The starting design is a 115-residue nanobody that sits against a strand and a helix of its target, the PupR protein of the Pseudomonas syringae group.

Starting nanobody: EVQLVESGGGLVQAGESLRLSCAASGSIGEIEVMGWYRQPPGKQREGVAAIILDTLLIYAESVKGRFAISKANAKNTVYLQMNSLRPEDTAVYYCKVHDTRGDYWGQGTQVTVSS

PupR target: MLPGWRDDVLSAQNQPLGDFLRELGRYRPGLLRWEPALENLRVTGSFRLDNTDRVLSLLVASLPVEVQMRTRYWVTLAPRKNISTKNSA

The predicted pose of the binder on its target:
Amino acid sequence: MLPGWRDDVLSAQNQPLGDFLRELGRYRPGLLRWEPALENLRVTGSFRLDNTDRVLSLLVASLPVEVQMRTRYWVTLAPRKNISTKNSA
Amino acid sequence: EVQLVESGGGLVQAGESLRLSCAASGSIGEIEVMGWYRQPPGKQREGVAAIILDTLLIYAESVKGRFAISKANAKNTVYLQMNSLRPEDTAVYYCKVHDTRGDYWGQGTQVTVSS
């Protein structure tokens, strides 16, 4: 029995976003890719590995990126060319 | 309806500091992300810093070590402490909040850093 595997936490300390995304991808089905321009960002902190889809979704929401769906199982993060400023109301 | 009010911008000399604040009010769901973006003159808006679920901090490489993001949960307020400002930090700074319903943006506050 692997101790704590459901409680495993992915931690980062000033880690390039690309390295963080590479590790996150190990806990997801399919292929996760990103364009090199996104590697100018640094991540610090930790999150639980029991919901990687939520973490990825929130990363996309917090960054100037867009999601490109090549197929159902091939997701690419790329810089967003235009950022909407309209509020969702 | 969510309203975001930014404050703290202005004109400063290179090397000086500013602190931006952004208070969220109204019908706020569970806030999952709070952050700061900026739009330099003639350029696209870019990410500066963000806090995700109180657990992850993200900084652009260009501001790491100089800027610090923080928040006050009881006030639904996010701050950006900007130290060692440079002329290239000149931009309109926008607050962004992401809750369970979507994204909300502030109107922006101008920061101008002269050499």

Every structure here is computed, and every verdict on binding is inferred from those structures rather than measured. Residues are numbered sequentially along each chain, not by an antibody scheme.

The nanobody's CDR2 runs alongside the strand, with Thr55, Leu57 and Tyr59 making backbone hydrogen bonds to PupR Ser46, Thr44 and Arg42, respectively. Binder residues Val33, Ile52 and Leu53 lean on the helix around PupR Leu58, while binder Glu32 forms a salt bridge with PupR Arg54. All mutations below are in the binder.

## Candidate 1

Q: In CDR2, Ile52 rests on PupR Leu58, Leu59 and Ser62, and Leu56 on PupR Gly45, Ser46 and Phe47. What does p.Ile52Ala + p.Leu56Gln do?

A: By the model, the candidate is less likely to bind than the starting design, which stays. No reliable pose emerges. Shrinking one hydrophobic side chain and making another polar probably costs packing, though their effects cannot be separated.

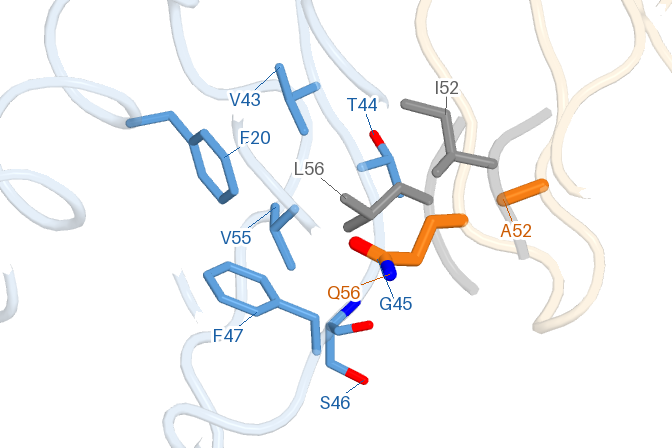
The p.Ile52Ala + p.Leu56Gln variant is laid onto the earlier pose, with old side chains gray, new ones orange and target residues, including Gly45, Ser46 and Phe47, blue. Throughout, dashed lines are the polar contacts of just the one model drawn; the discussion ignores those that don't recur across predictions.

## Candidate 2

Q: Val33 in CDR1 touches Leu58 and Ser62 on the target helix. How does p.Val33Ala fare?

A: It is more likely to bind, by the model, and becomes the best design so far. Ala33 only grazes PupR Ser62, but binder Leu56 now reaches PupR Phe20 and binder Trp105 reaches PupR Ser84. A smaller side chain may let this pose settle more closely.

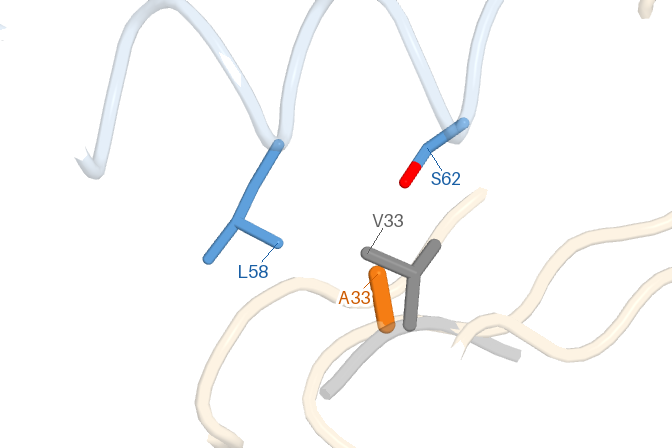
Mutation p.Val33Ala appears beside PupR Leu58 and Ser62.

## Candidate 3

Q: With Ala33 carried forward, Ile52 still lies against PupR Leu58, Leu59 and Ser62. What follows from p.Ile52Thr?

A: The model finds binding far less likely, and the mutation is dropped. The binder cannot be placed with confidence. Threonine is branched like isoleucine but smaller and polar, so this pose seems to need hydrophobic bulk here.

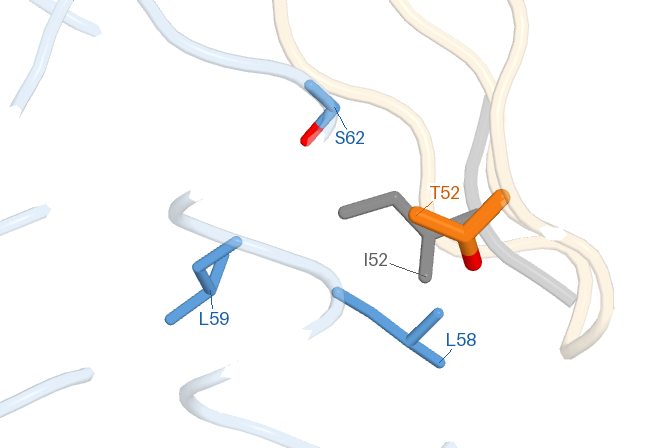
PupR Leu58, Leu59 and Ser62 are shown with p.Ile52Thr.

## Candidate 4

Q: Ile58 in CDR2 contacts PupR Val43 and Leu63. What is the effect of p.Ile58Glu?

A: This candidate is far less likely to bind, by the model, and is set aside. Its pose is uncertain, plausibly because burying a charge among nonpolar side chains is costly.

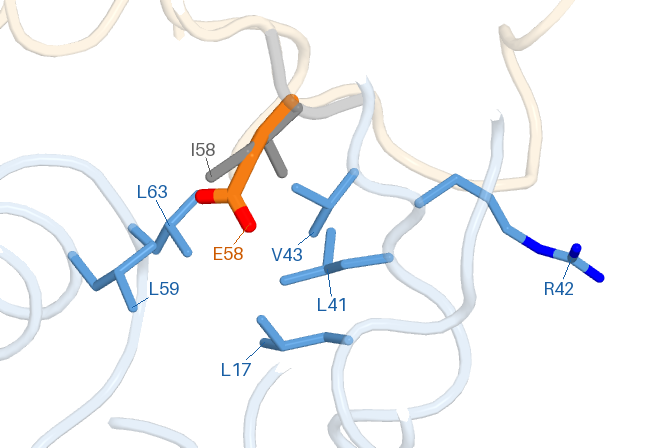
The p.Ile58Glu variant is overlaid on the earlier pose near PupR Val43, Leu59 and Leu63.

## Candidate 5

Q: Ile52 meets the target helix, and Leu57 pairs its backbone with PupR Thr44. What about p.Ile52Thr + p.Leu57Trp?

A: Binding is far less likely by the model, so neither is kept. No dependable pose is found. Tryptophan evidently does not make up for the threonine substitution, which is already harmful alone.

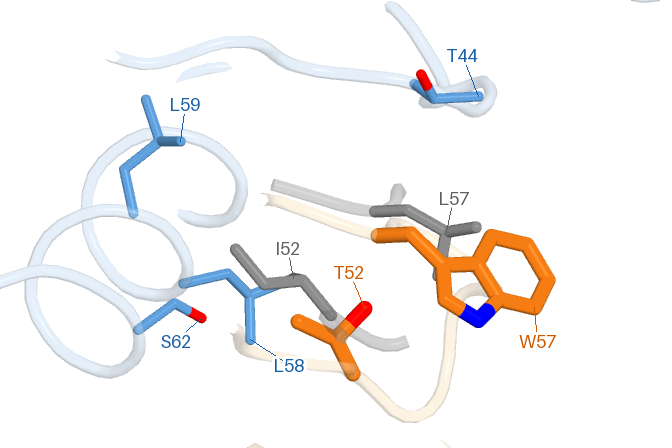
The pair p.Ile52Thr + p.Leu57Trp appears with PupR Thr44, Leu58, Leu59 and Ser62.

## Candidate 6

Q: Ala33 grazes PupR Ser62, Leu56 covers PupR Phe20 and Gly45 to Phe47, and Asp103 in CDR3 hydrogen-bonds through its backbone to PupR Ser88. How does p.Ala33Leu + p.Leu56Ser + p.Asp103Gly compare?

A: The model rates it far less likely to bind, and it is discarded. Without a trustworthy pose, contacts cannot say which mutation is responsible.

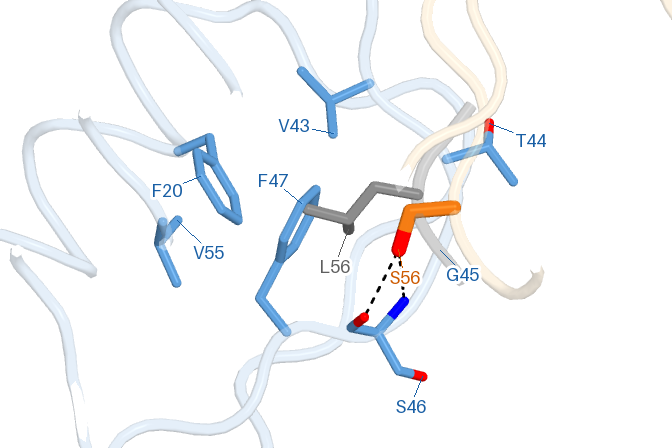
The p.Leu56Ser site is drawn with PupR Phe20, Gly45, Ser46 and Phe47.

## Candidate 7

Q: Ile52 sits on the target helix, while Leu56 and Leu57 line the target strand. What does p.Ile52Thr + p.Leu56Ser + p.Leu57Trp do?

A: It is far more likely to bind, by the model, and all three mutations join Ala33 in the best design so far. The pose shifts. Thr52 touches PupR Arg54 and Leu58, Ser56 hydrogen-bonds to the backbone of PupR Arg48, and Trp57 lies over PupR Gly45 and Ser46, pairing backbones with the latter. Binder Asp54 gains contact with PupR Arg48, while framework Tyr37 loses its hydrogen bonds to PupR Ser62 and Leu63.

Only Ser56 separates this from candidate 5, so it is decisive in this combination. It probably favors sliding CDR2 two residues along the strand, into a position that suits Thr52.

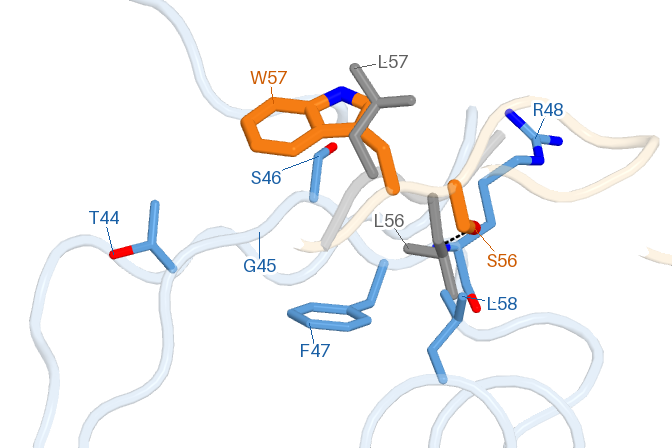
With the old binder laid onto the new pose, p.Leu56Ser + p.Leu57Trp is shown beside PupR Thr44 to Arg48.

## Candidate 8

Q: Ile58 now nestles against PupR Phe47, Leu58, Leu59 and Ser62. What happens with p.Ile58Met?

A: The model makes binding less likely, so isoleucine stays. Methionine keeps those partners and adds PupR Val43 and Leu63, but binder Ala60 and Glu61 lose hydrogen bonds to the target. The longer side chain may displace its neighbors.

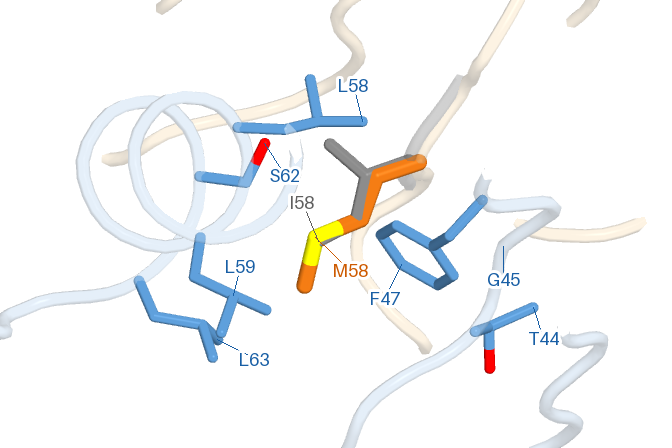
Mutation p.Ile58Met is shown among PupR Phe47, Leu58, Leu59, Ser62 and Leu63.

## Candidate 9

Q: Leu53 in CDR2 has no lasting contact with the target in this pose. How does p.Leu53Tyr fare?

A: It is about as likely to bind, by the model, and is not carried forward. Tyrosine finds no stable partner either, which probably explains the similar result.

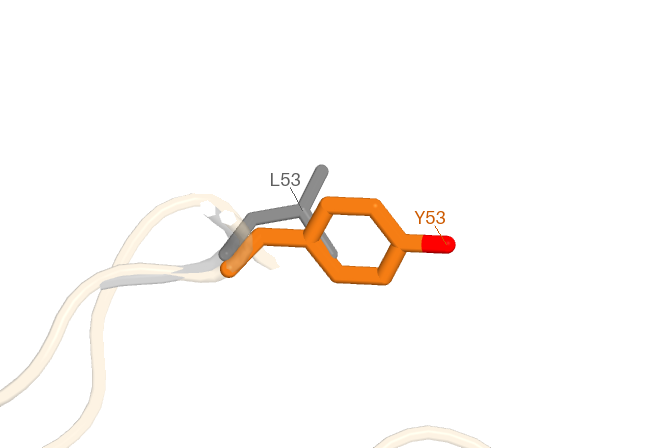
Mutation p.Leu53Tyr has no target residue close enough to be drawn.

## Candidate 10

Q: Gly102 in CDR3 just brushes PupR Ser88. What does p.Gly102Ala do?

A: By the model, binding becomes far less likely, and glycine is retained. Ala102 makes no consistent contact, neighboring Asp103 loses its backbone pairing with PupR Ser88, and binder Gln44 and Glu61 also lose hydrogen bonds. Glycine may permit a loop shape that other residues resist.

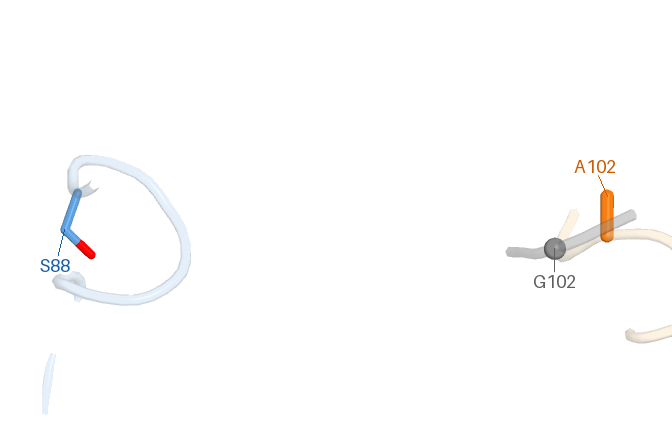
PupR Ser88 is drawn with p.Gly102Ala.

## Candidate 11

Q: In CDR2, Asp54 touches PupR Arg48 and forms a salt bridge with PupR Arg54, Ile58 sits between strand and helix, and Tyr59 pairs backbones with PupR Thr44. What comes of p.Asp54Trp + p.Ile58Phe + p.Tyr59Phe?

A: The candidate is far less likely to bind, by the model, and is dropped. Its placement is unresolved. A lost salt bridge or crowding at binder position 58 could contribute, but neither is isolated.

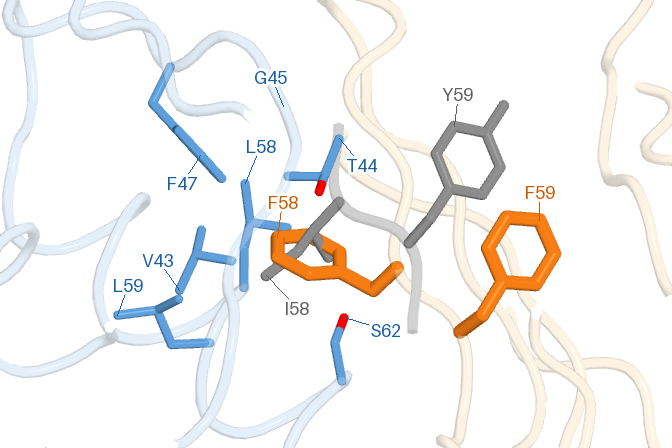
The p.Ile58Phe + p.Tyr59Phe sites appear with PupR Thr44, Phe47, Leu58 and Leu59.

## Candidate 12

Q: Neither Ala33 nor Leu53 keeps a steady hold on the target. What about p.Ala33Leu + p.Leu53Tyr?

A: The model judges the pair more likely to bind, making this the best design so far. Leu33 reaches PupR Ser57 and Leu58, and Tyr53 rests against PupR Arg54 and hydrogen-bonds to it. Since tyrosine alone changes little, leucine may fill a gap in the shifted pose and help it engage.

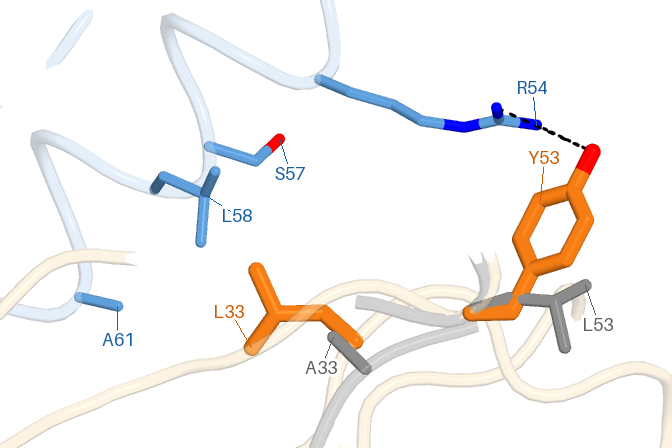
The pair p.Ala33Leu + p.Leu53Tyr is shown with PupR Arg54, Ser57, Leu58 and Ala61.

## Candidate 13

Q: Ser56 bonds to the backbone of PupR Arg48, and Trp57 covers PupR Gly45 and Ser46. How does p.Ser56Leu + p.Trp57Leu compare?

A: It is far less likely to bind, by the model, and is not kept. No convincing pose remains. Leucine lacks serine's hydroxyl, and restoring both leucines probably removes support for the shifted strand pairing.

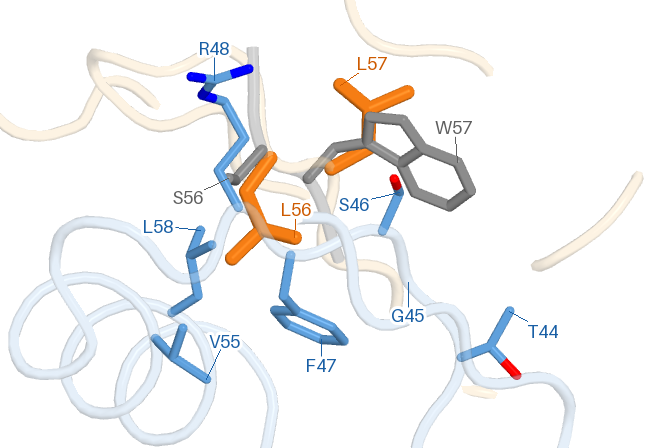
The p.Ser56Leu + p.Trp57Leu variant is placed on the earlier pose beside PupR Gly45 to Arg48.

## Candidate 14

Q: Asp54 forms salt bridges with PupR Arg48 and Arg54, Ser56 bonds to the target strand, and Tyr104 in CDR3 touches PupR Ser88. What follows from p.Asp54Thr + p.Ser56Thr + p.Tyr104Phe?

A: The model considers binding far less likely, and all three are discarded. It offers no reliable pose. Losing the charge between the arginines is a plausible cause, though the other mutations may matter too.

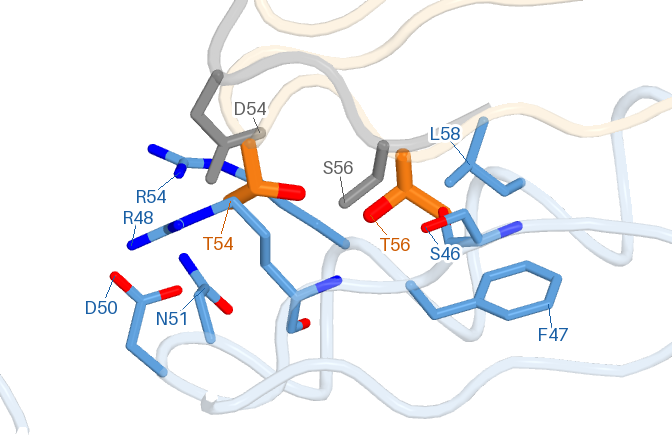
Overlaid on the earlier pose, p.Asp54Thr + p.Ser56Thr appears near PupR Arg48, Asp50 and Arg54.

## Candidate 15

Q: Ala50 in CDR2 lightly touches PupR Leu58 and Ala61, as Gly102 does PupR Ser88. What does p.Ala50Phe + p.Gly102Thr do?

A: Binding is less likely, by the model, so the pair is dropped. Phe50 presses on PupR Ala61 and Ser62, but Thr102 has no steady partner and Asp103 again loses its backbone pairing with PupR Ser88. The echo of candidate 10 suggests a cost to replacing glycine, while phenylalanine's own effect is unknown.

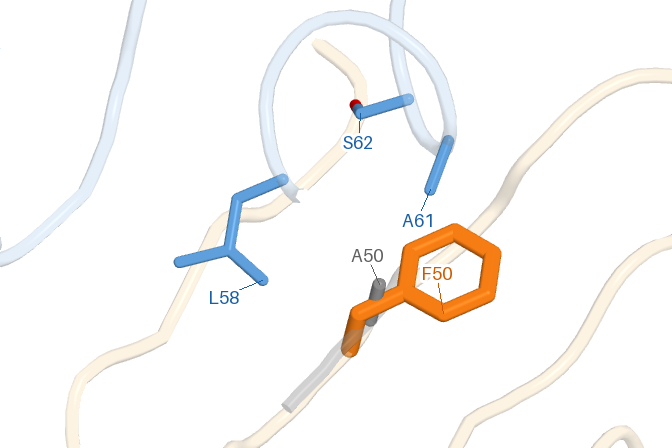
Mutation p.Ala50Phe is drawn beside PupR Leu58, Ala61 and Ser62.

## Candidate 16

Q: Ser56 hydrogen-bonds to the backbone of PupR Arg48. What is the effect of p.Ser56Asp?

A: By the model it is far less likely to bind, and serine stays. Asp56 keeps that bond and adds packing and a salt bridge with PupR Arg54. However, binder Tyr53 loses its hold on that arginine, and binder Asp54 stops packing against PupR Arg48. The added carboxylate may compete with its neighbors for the arginines.

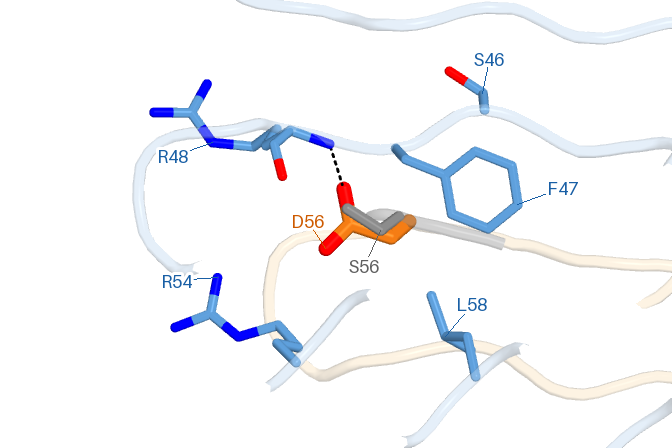
PupR Phe47, Arg48, Arg54 and Leu58 are shown with p.Ser56Asp.

## Candidate 17

Q: Leu33 touches PupR Ser57 and Leu58, Tyr53 bonds to PupR Arg54, and Trp57 lies on the target strand. How does p.Leu33Ile + p.Tyr53Leu + p.Trp57Leu fare?

A: The model finds it less likely to bind, and it is set aside. Ile33 misses PupR Leu58 and Leu53 only skims PupR Arg54, while Leu57 preserves the strand contacts. A looser fit on the helix may be the cause, despite a new salt bridge from binder Glu32 to PupR Arg54.

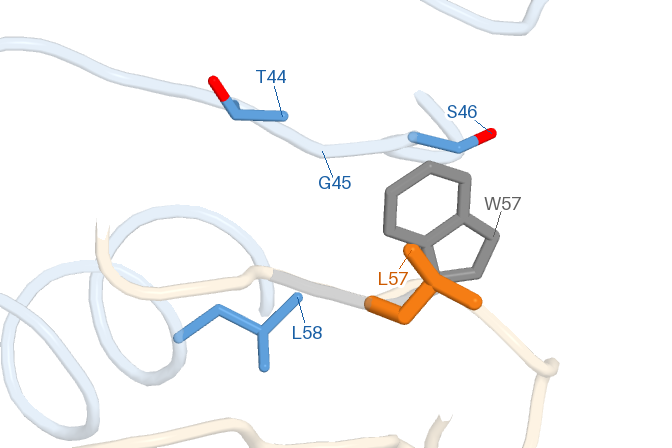
The p.Trp57Leu site appears with PupR Thr44, Gly45 and Ser46.

## Candidate 18

Q: Tyr53 engages PupR Arg54, while Ser56 and Trp57 hydrogen-bond to the target strand. What happens with p.Tyr53Leu + p.Ser56Leu + p.Trp57Leu?

A: This candidate is far less likely to bind, by the model, and is not kept. It has no well-defined pose. Candidate 17 keeps one with Leu53 and Leu57, which points to the loss of Ser56, although the two also differ at position 33.

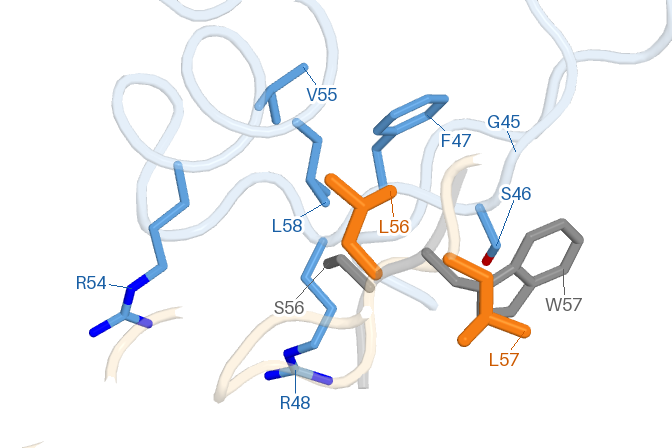
Laid onto the earlier pose, p.Ser56Leu + p.Trp57Leu is shown near PupR Gly45 to Arg48 and Arg54.

## What PupR wants from a binder

The best design overall is candidate 12, which is far more likely to bind than the start, by the model. Relative to the start, it carries p.Val33Leu + p.Ile52Thr + p.Leu53Tyr + p.Leu56Ser + p.Leu57Trp, and its interface is predicted with confidence.

Final nanobody: EVQLVESGGGLVQAGESLRLSCAASGSIGEIELMGWYRQPPGKQREGVAAITYDTSWIYAESVKGRFAISKANAKNTVYLQMNSLRPEDTAVYYCKVHDTRGDYWGQGTQVTVSS

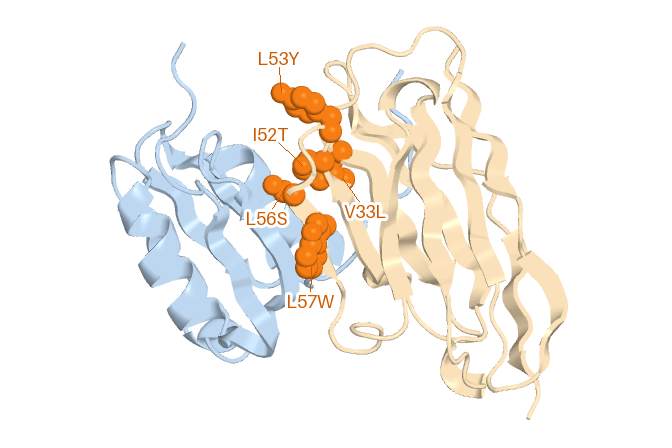
The whole final complex shows PupR in pale blue and the binder in pale orange, with side chains that differ from the start as orange spheres.

The predictions favor a CDR2 that pairs with the target strand, through the backbones of Trp57 and Tyr59 against PupR Ser46 and Thr44. They favor a small, neutral hydrogen-bonding serine at binder position 56, together with Thr52. Isoleucine at 58 suits the hydrophobic patch between strand and helix, and an acidic residue at 54 appears to suit PupR Arg48 and Arg54.

Against the helix, the preferred pair is an aliphatic Leu33 and an aromatic, hydrogen-bonding Tyr53. Gly102 seems to help the binder's Asp103 to Trp105 segment lie along the target's C-terminal loop.

In this pose, the predictions argue against leucine or aspartate at binder position 56, a longer side chain at 58, and replacing Gly102. Added contacts can cost more than they bring when they disturb their neighbors, and a mutation disfavored alone can belong to a favored combination once the pose shifts.